Researcher: The target is a Xanthomonas transposase, possibly just one domain of it: MRDLRAQWDCTRRLGDEEWTQIAASLPGRLGSRARNATETRRFVESVLWVAATGARWTCVPAAAFGPWHGVYVRFARWAQRDAWRHVVGALQDPALRTALAALVAAYLDERCRREVLQRLEDAAPALQDPSDPLPRHGVA

The starting design is a 65-residue minibinder: SINEELDAIFDEIKRLILAGKNIAGPAERYKALLLEVVGDDEDAEEDIELFLEDMIYQFRYRDFR

The two are predicted to dock like this:
């Protein structure tokens, strides 16, 4: 994995031909926008940078990719639409495919846990009445 | 810059959540600024709300990646 990180610094971009293949793999309006918008390519490249380096989202270089906050919002949207599957399938480098798939899987796993907790809170309104048992003092 | 402003509000929300304090003011400022970054996509407001929920969850129960 050192080789993947060394190959993918903030100046590394997808080749034009590989980007064309990725954009062609995306369905519907997402694919149409990707083929016609430079912003989509930069966005995909920023997510690949995170996947390849293993860096935290907060470390995304804003000069190269724009504010990480926007990158994360868009990444999460694509994950919910299952769009990253198409990108994974079109990538040429197997190590990058594995890294992106793992990044997406980790996000979806955390979202599943959050949604379970939300359902439990919605189903238990008594937690708001008799006491405040929630551990708001959780230190990491 | 807009990135620096987003980072500052993000850190403020984190501190408030960890202190058990109200975040409504900073959260509204954060959403408004983030909308400028992600643009006027028809789903942008919904996406930002979902991100804010994820952020609050991560600050409370996990370490934000």
């Amino acid at each position: 994995m050192r080789d993947l990180r060394a190959q993918w610094d903030c100046t590394r971009r997808l080749g034009d031909e590989e980007w064309t293949q990725i954009a062609a793999s995306l369905p519907g309006r997402l694919g149409s926008r990707a083929r016609n918008a430079t912003e989509t390519r930069r966005f995909v490249e920023s997510v690949l940078w995170v996947a390849a380096t293993g860096a935290r989202w907060t470390c995304v270089p804003a000069a190269a990719f724009g504010p990480w906050h926007g990158v994360y919002v868009r990444f999460a949207r694509w994950a919910q639409r299952d769009a990253w599957r198409h990108v994974v399938g079109a990538l040429q480098d197997p190590a990058l495919r594995t890294a992106l798939a793992a990044l997406v899987a980790a996000y979806l796993d955390e979202r599943c846990r959050r949604e379970v907790l939300q359902r439990l809170e919605d189903a238990a309104p008594a937690l708001q009445d008799p006491s405040d048992p929630l551990p708001r003092h959780g230190v990491a | 810059s807009i990135n620096e402003e987003l980072d500052a509000i993000f850190d403020e929300i984190k501190r408030l959540i960890l202190a058990g304090k109200n975040i409504a003011g900073p959260a509204e400022r954060y959403k408004a600024l983030l909308l400028e970054v992600v643009g006027d996509d028809e789903d942008a407001e919904e996406d930002i709300e979902l991100f804010l929920e994820d952020m609050i969850y991560q600050f409370r129960y996990r370490d934000f990646r």

Where do they meet?

Modeller: The binder's three helices gather around the target's P67 to V73, a stretch of mostly aromatic and nonpolar side chains. Its third helix also runs past the target's R77, R81, R111 and R114, and its tail reaches the target's R56 and W57. Every structure and outcome here is a computed view of the interface, with no laboratory measurement behind it.

Researcher: With that design as the parent, could L34->V, D43->S, D54->E and F64->L together strengthen binding?

Modeller: No, they are predicted to weaken it, and the pose shifts. In the binder's tail, L64 loses phenylalanine's contact with target W68 and Y72, and neighbouring tail contacts go too. V34 no longer reaches target H69, while S43 and E54 trade salt bridges for hydrogen bonds. Any of these could contribute.

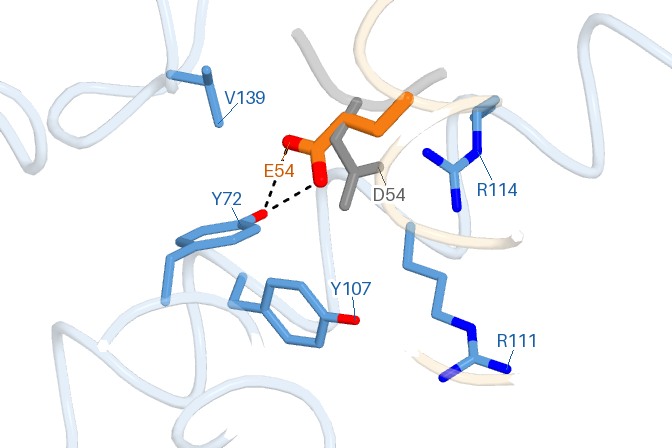
D54->E near target Y72, R111 and R114, with the old side chain gray, the new one orange and target residues blue. Each close-up shows one of several predicted models, with close polar atoms joined by dashes; the text counts only contacts that most of the models share.

Researcher: Is the candidate with D7->N, in the first helix, tighter or looser than the parent?

Modeller: Neither; predicted affinity is about the same, so the parent stays. Asparagine keeps aspartate's hydrogen bonds to target W68 and H69, which suggests the charge is dispensable here.

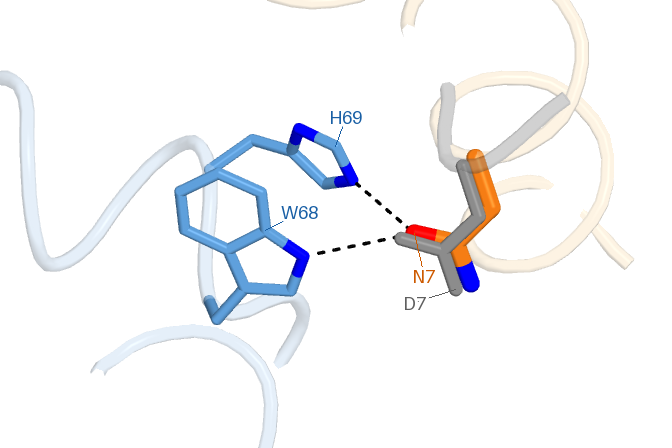
D7->N beside target W68 and H69.

Researcher: Does binding rise after L50->Y, in the third helix?

Modeller: No, predicted binding stays about flat, and leucine remains. It only grazes target Q80, R111 and R114, whereas tyrosine rests against Q80 and R111 and hydrogen-bonds to R111. Those added contacts bring no evident benefit.

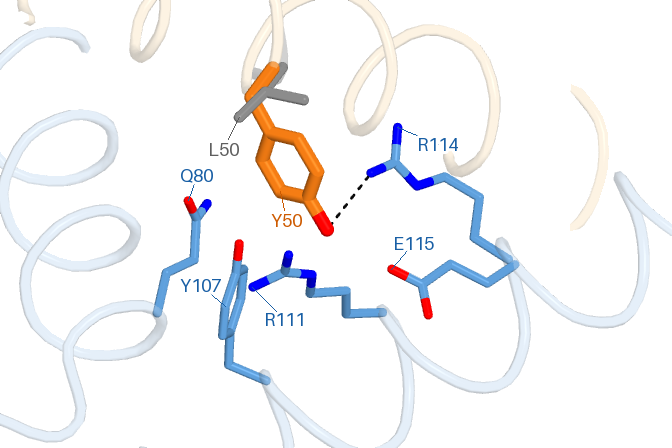
L50->Y among target Q80, R111 and R114.

Researcher: Could R62->L, in the tail, improve binding?

Modeller: No, it likely stays level in the predictions, so the parent is unchanged. Arginine pairs with target E110 but also sits near the positive R113. Leucine simply leans on E110, so losing both an attraction and a repulsion may roughly balance out.

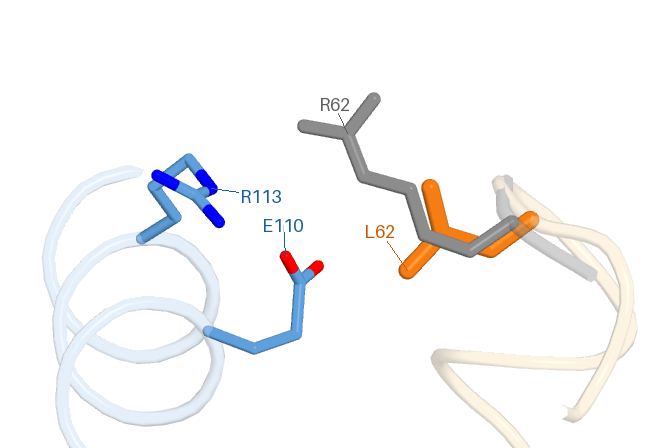
R62->L beside target E110 and R113.

Researcher: Do V38->E, D47->Q, D54->M and Q58->K make a tighter or a looser binder?

Modeller: Far looser in the prediction, with no reliable placement on the target. In the parent, V38 lies against target G70 and V73, an unpromising spot for a charge, while D47 and D54 pair with target arginines. Losing these could matter, but there are no trustworthy new contacts to inspect.

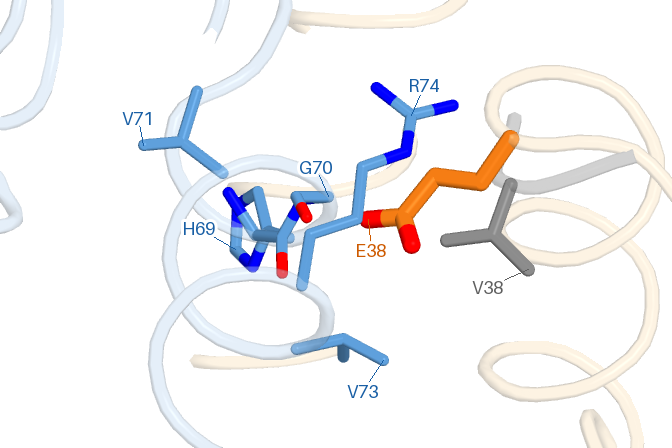
V38->E near target G70, V73 and R74, with the candidate laid onto the parent's pose.

Researcher: Does binding rise with F51->L, E53->D, R60->T and R62->Y?

Modeller: No, it is predicted to fall. In the third helix, F51 spans target W68, Y72 and V73, but the smaller leucine misses W68. Salt bridges from binder positions 53 and 62 to target R114 and E110 also disappear. T60 removes a repulsion with target R136, apparently without making up for the losses.

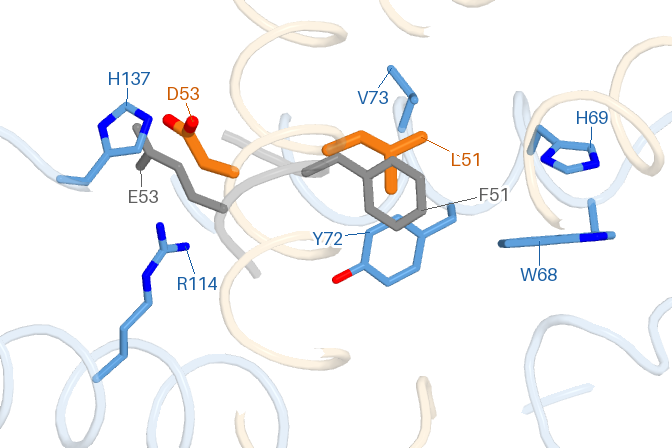
F51->L and E53->D, with target W68, Y72, V73 and R114.

Researcher: Could L6->F, in the first helix, boost binding?

Modeller: No, the prediction is a large drop. Phenylalanine touches target P67 and H69 just as leucine does, but elsewhere binder N3 leaves P67, F51 leaves W68 and R65 loses its backbone bond to target W57. The ring may be too bulky to let the rest settle.

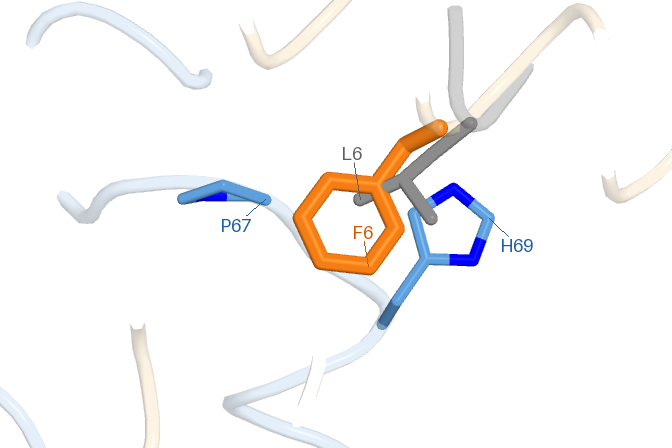
L6->F against target P67 and H69.

Researcher: Is V38->T, in the second helix, tighter or looser?

Modeller: Looser, as modelled. Threonine still meets target G70 and V73, but the pose moves and binder V37 loses its backbone hydrogen bond to target R74. Since the side chains have similar shapes, the likely cost is a hydroxyl placed in a nonpolar contact.

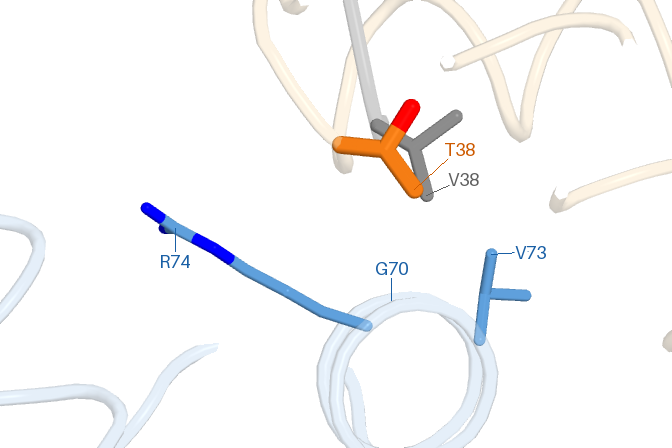
V38->T beside target G70, V73 and R74.

Researcher: Does binding rise after F10->L, in the first helix?

Modeller: No, predicted binding falls. Leucine retains contact with target W68 and H69, yet the binder shifts, its L34 leaving target V73 and its D63 leaving target R56. The broad aromatic ring probably helps seat the whole binder.

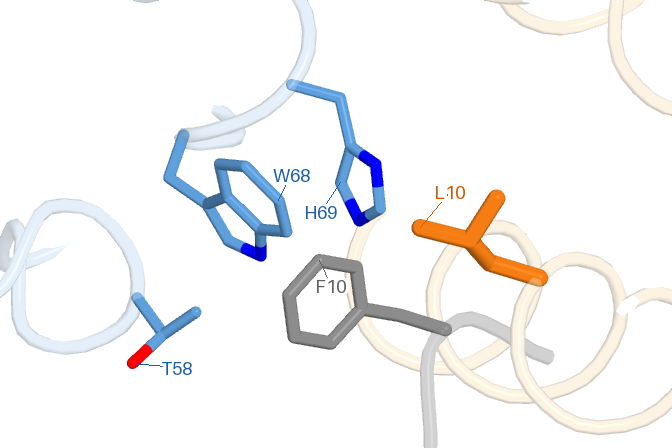
F10->L beside target T58, W68 and H69.

Researcher: Could L6->Q, D7->Q, E53->L and Q58->R strengthen binding?

Modeller: No, it is expected to be much weaker, and no dependable pose emerges. The candidate makes the binder's contact with target P67 and H69 more polar, lengthens the hydrogen-bonding residue at 7 and removes the acid facing target R114. Their separate effects are unknown.

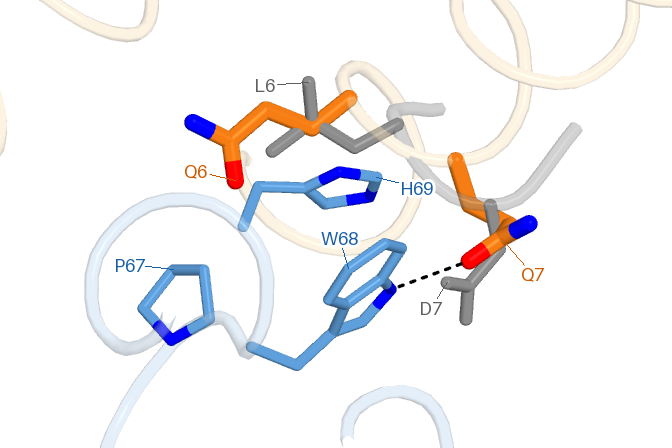
L6->Q and D7->Q near target P67, W68 and H69.

Researcher: Is L50->E tighter or looser than the parent?

Modeller: Far tighter in the prediction, and it becomes the parent. Where leucine hardly engages the target, glutamate forms salt bridges with R111 and R114 and lies against Q80. Binder D54 also gains a hydrogen bond to target Y72. Since tyrosine makes little difference here, matching the arginines' charge seems to matter more than filling space.

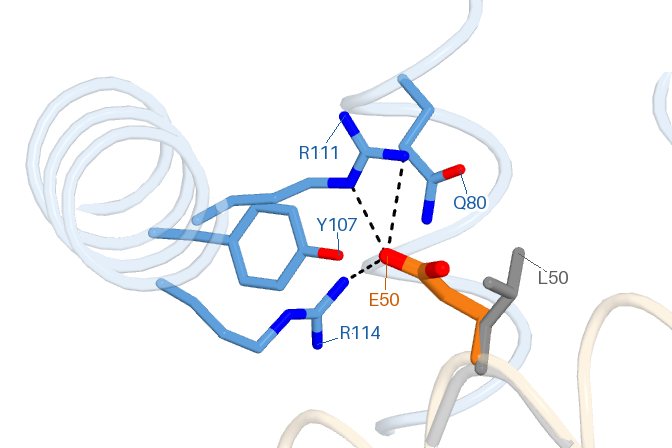
L50->E among target Q80, R111 and R114.

Researcher: Does binding rise with N3->F, A24->W, V37->P and E53->Q?

Modeller: No, it falls steeply in the prediction. F3 adds contact with target A62, but P37 loses valine's hold on target P67, and binder L34 and V38 both leave target V73. Proline may distort the second helix, though the candidate doesn't isolate it. W24 and Q53 only brush the target.

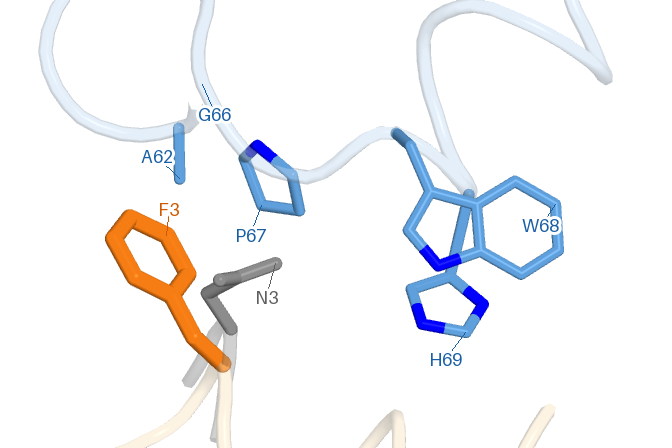
N3->F near target A62 and P67.

Researcher: Could V38->T, D41->R, Y57->R and F64->W improve on the parent?

Modeller: No, predicted binding is much weaker and the pose shifts. Binder Y57 lies along target E110, R113, R114 and L117, whereas arginine there comes close to the positive R111. R41 gives up a salt bridge to target R77, and T38 is already unfavorable alone. W64 does preserve contact with target W68 and Y72.

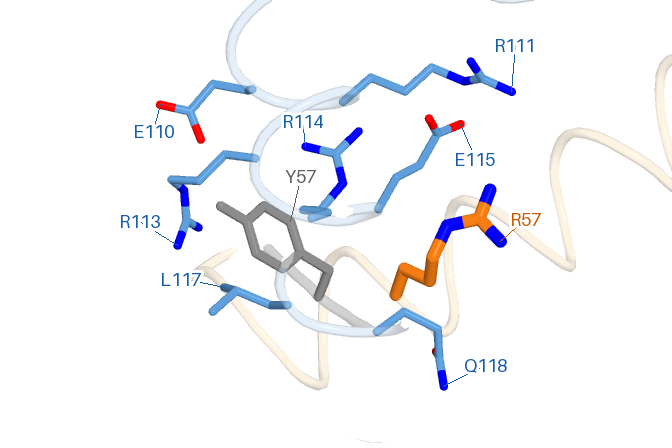
Y57->R among target E110, R111, R114 and L117.

Researcher: Is the candidate with L6->P, I23->P, Y30->F and E36->D tighter or looser?

Modeller: Much looser, as computed. F30 lacks the hydroxyl that bonds to target H69, and P6 scarcely reaches that histidine. Proline could also disturb the first helix. Binder positions 23 and 36 have no stable target contact before or after, so any effect from them is probably indirect.

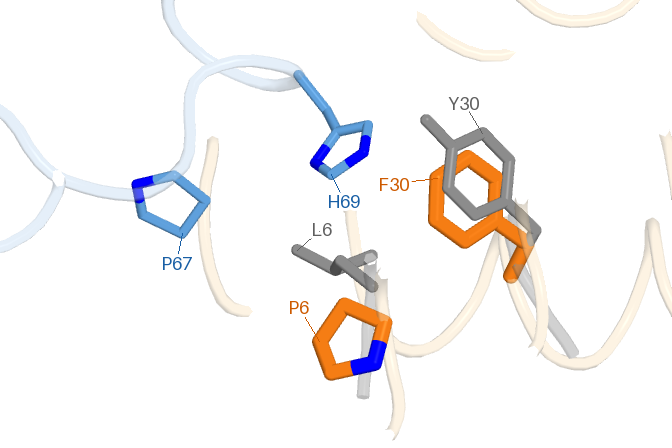
Y30->F and L6->P beside target P67 and H69.

Researcher: Does binding rise after D43->N, in the third helix?

Modeller: No, predicted binding is about level, so the parent stays. Aspartate's salt bridge to target R81 gives way to asparagine resting on target R77. That charge pair appears not to be essential.

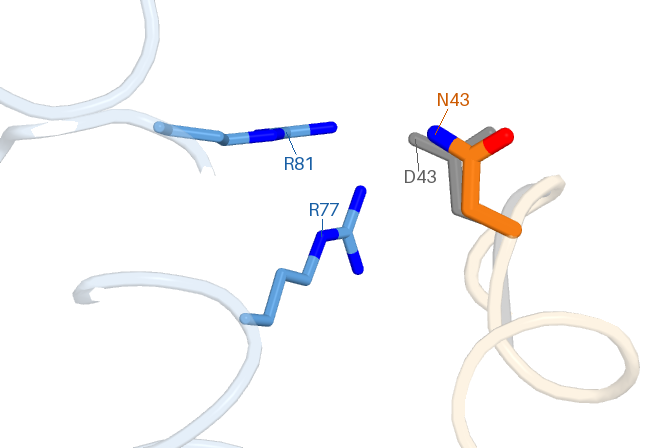
D43->N near target R77 and R81.

Researcher: Could D7->N, D43->E, E45->R and D54->L boost binding?

Modeller: Yes, binding is predicted to improve, and this becomes the parent. L54 exchanges aspartate's contacts with target Y72 for packing against Y107, E110 and R114, whose ring and side-chain carbons can suit leucine. N7 and E43 keep their predecessors' contacts, R45 makes no lasting one, and binder E50 loses its salt bridge to R114 while keeping R111. Leucine is a plausible source of the gain, but it never appears alone.

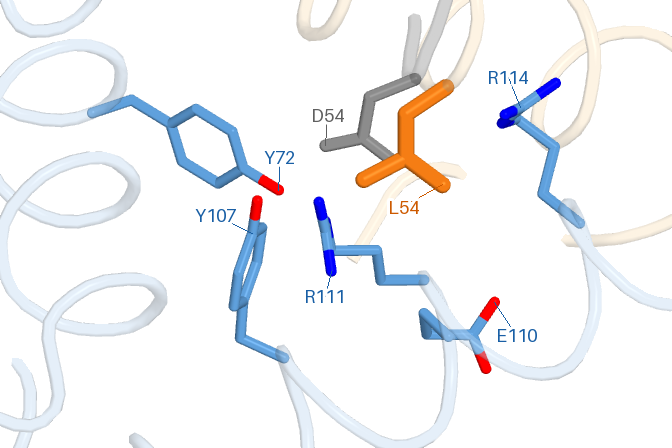
D54->L among target Y72, Y107, E110 and R114.

Researcher: Do E43->D, E50->D, L54->R and I56->V make a tighter or a looser binder?

Modeller: A far looser one, by prediction. The shorter D50 pairs with target R114 but loses Q80 and R111. R54 leaves target Y107 and pairs with E110, while binder R62 loses its own bridge to E110. D43 still pairs with target R81, and V56 stays off the interface. Positions 50 and 54 are the likeliest causes, though inseparable here.

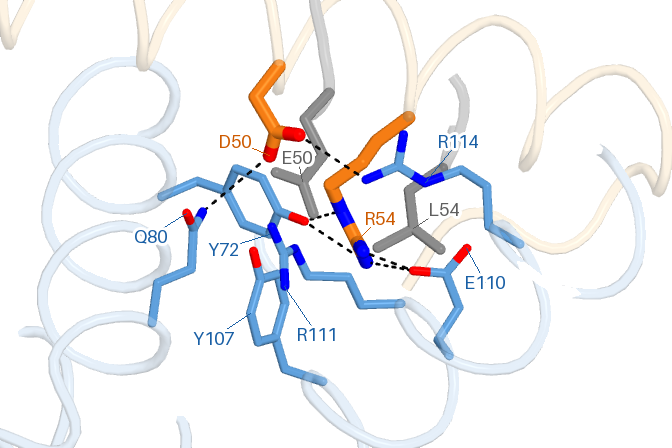
L54->R and E50->D among target Q80, Y107, E110, R111 and R114.

Researcher: Which design comes out best overall?

Modeller: The one carrying L50->E, then D7->N, D43->E, E45->R and D54->L. It is predicted to bind far better than the start, with a confidently modelled interface: SINEELNAIFDEIKRLILAGKNIAGPAERYKALLLEVVGDDEEAREDIEEFLELMIYQFRYRDFR

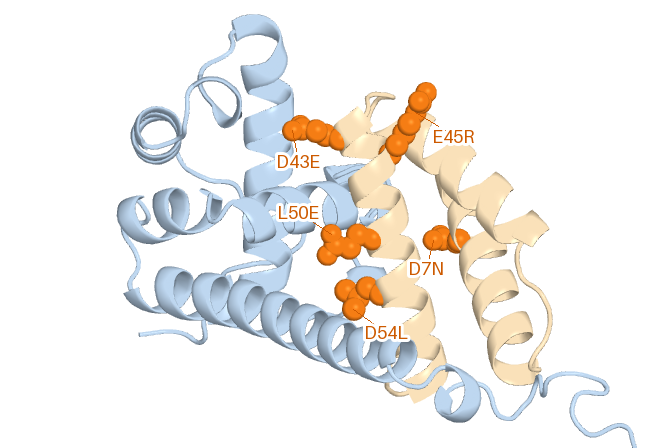
The final complex, with the target pale blue, the binder pale orange and side chains that differ from the start as orange spheres.

Researcher: What does this target want from a binder?

Modeller: The predictions favor closely fitted nonpolar side chains over the target's P67 to V73: leucine at binder position 6, phenylalanine at 10 and valine at 38. More bulk at 6, less at 10 or a hydroxyl at 38 each lowers predicted binding. Binder Y30, L34, V37, F51 and F64 complete that surface, though their support comes only from combined replacements.

Along the third helix, the clearest preference is glutamate at 50, reaching target R111 and Q80. The best design also has D47 paired with target R77, leucine at 54 against target Y107, and Y57 along target R114 and L117. Position 7 accepts aspartate or asparagine for hydrogen bonding, and 43 and 62 tolerate losing their charge.

Combinations that put proline into the helices, polar groups into the nonpolar patch, or arginine at 54 or 57 all fare poorly in the predictions and are best avoided.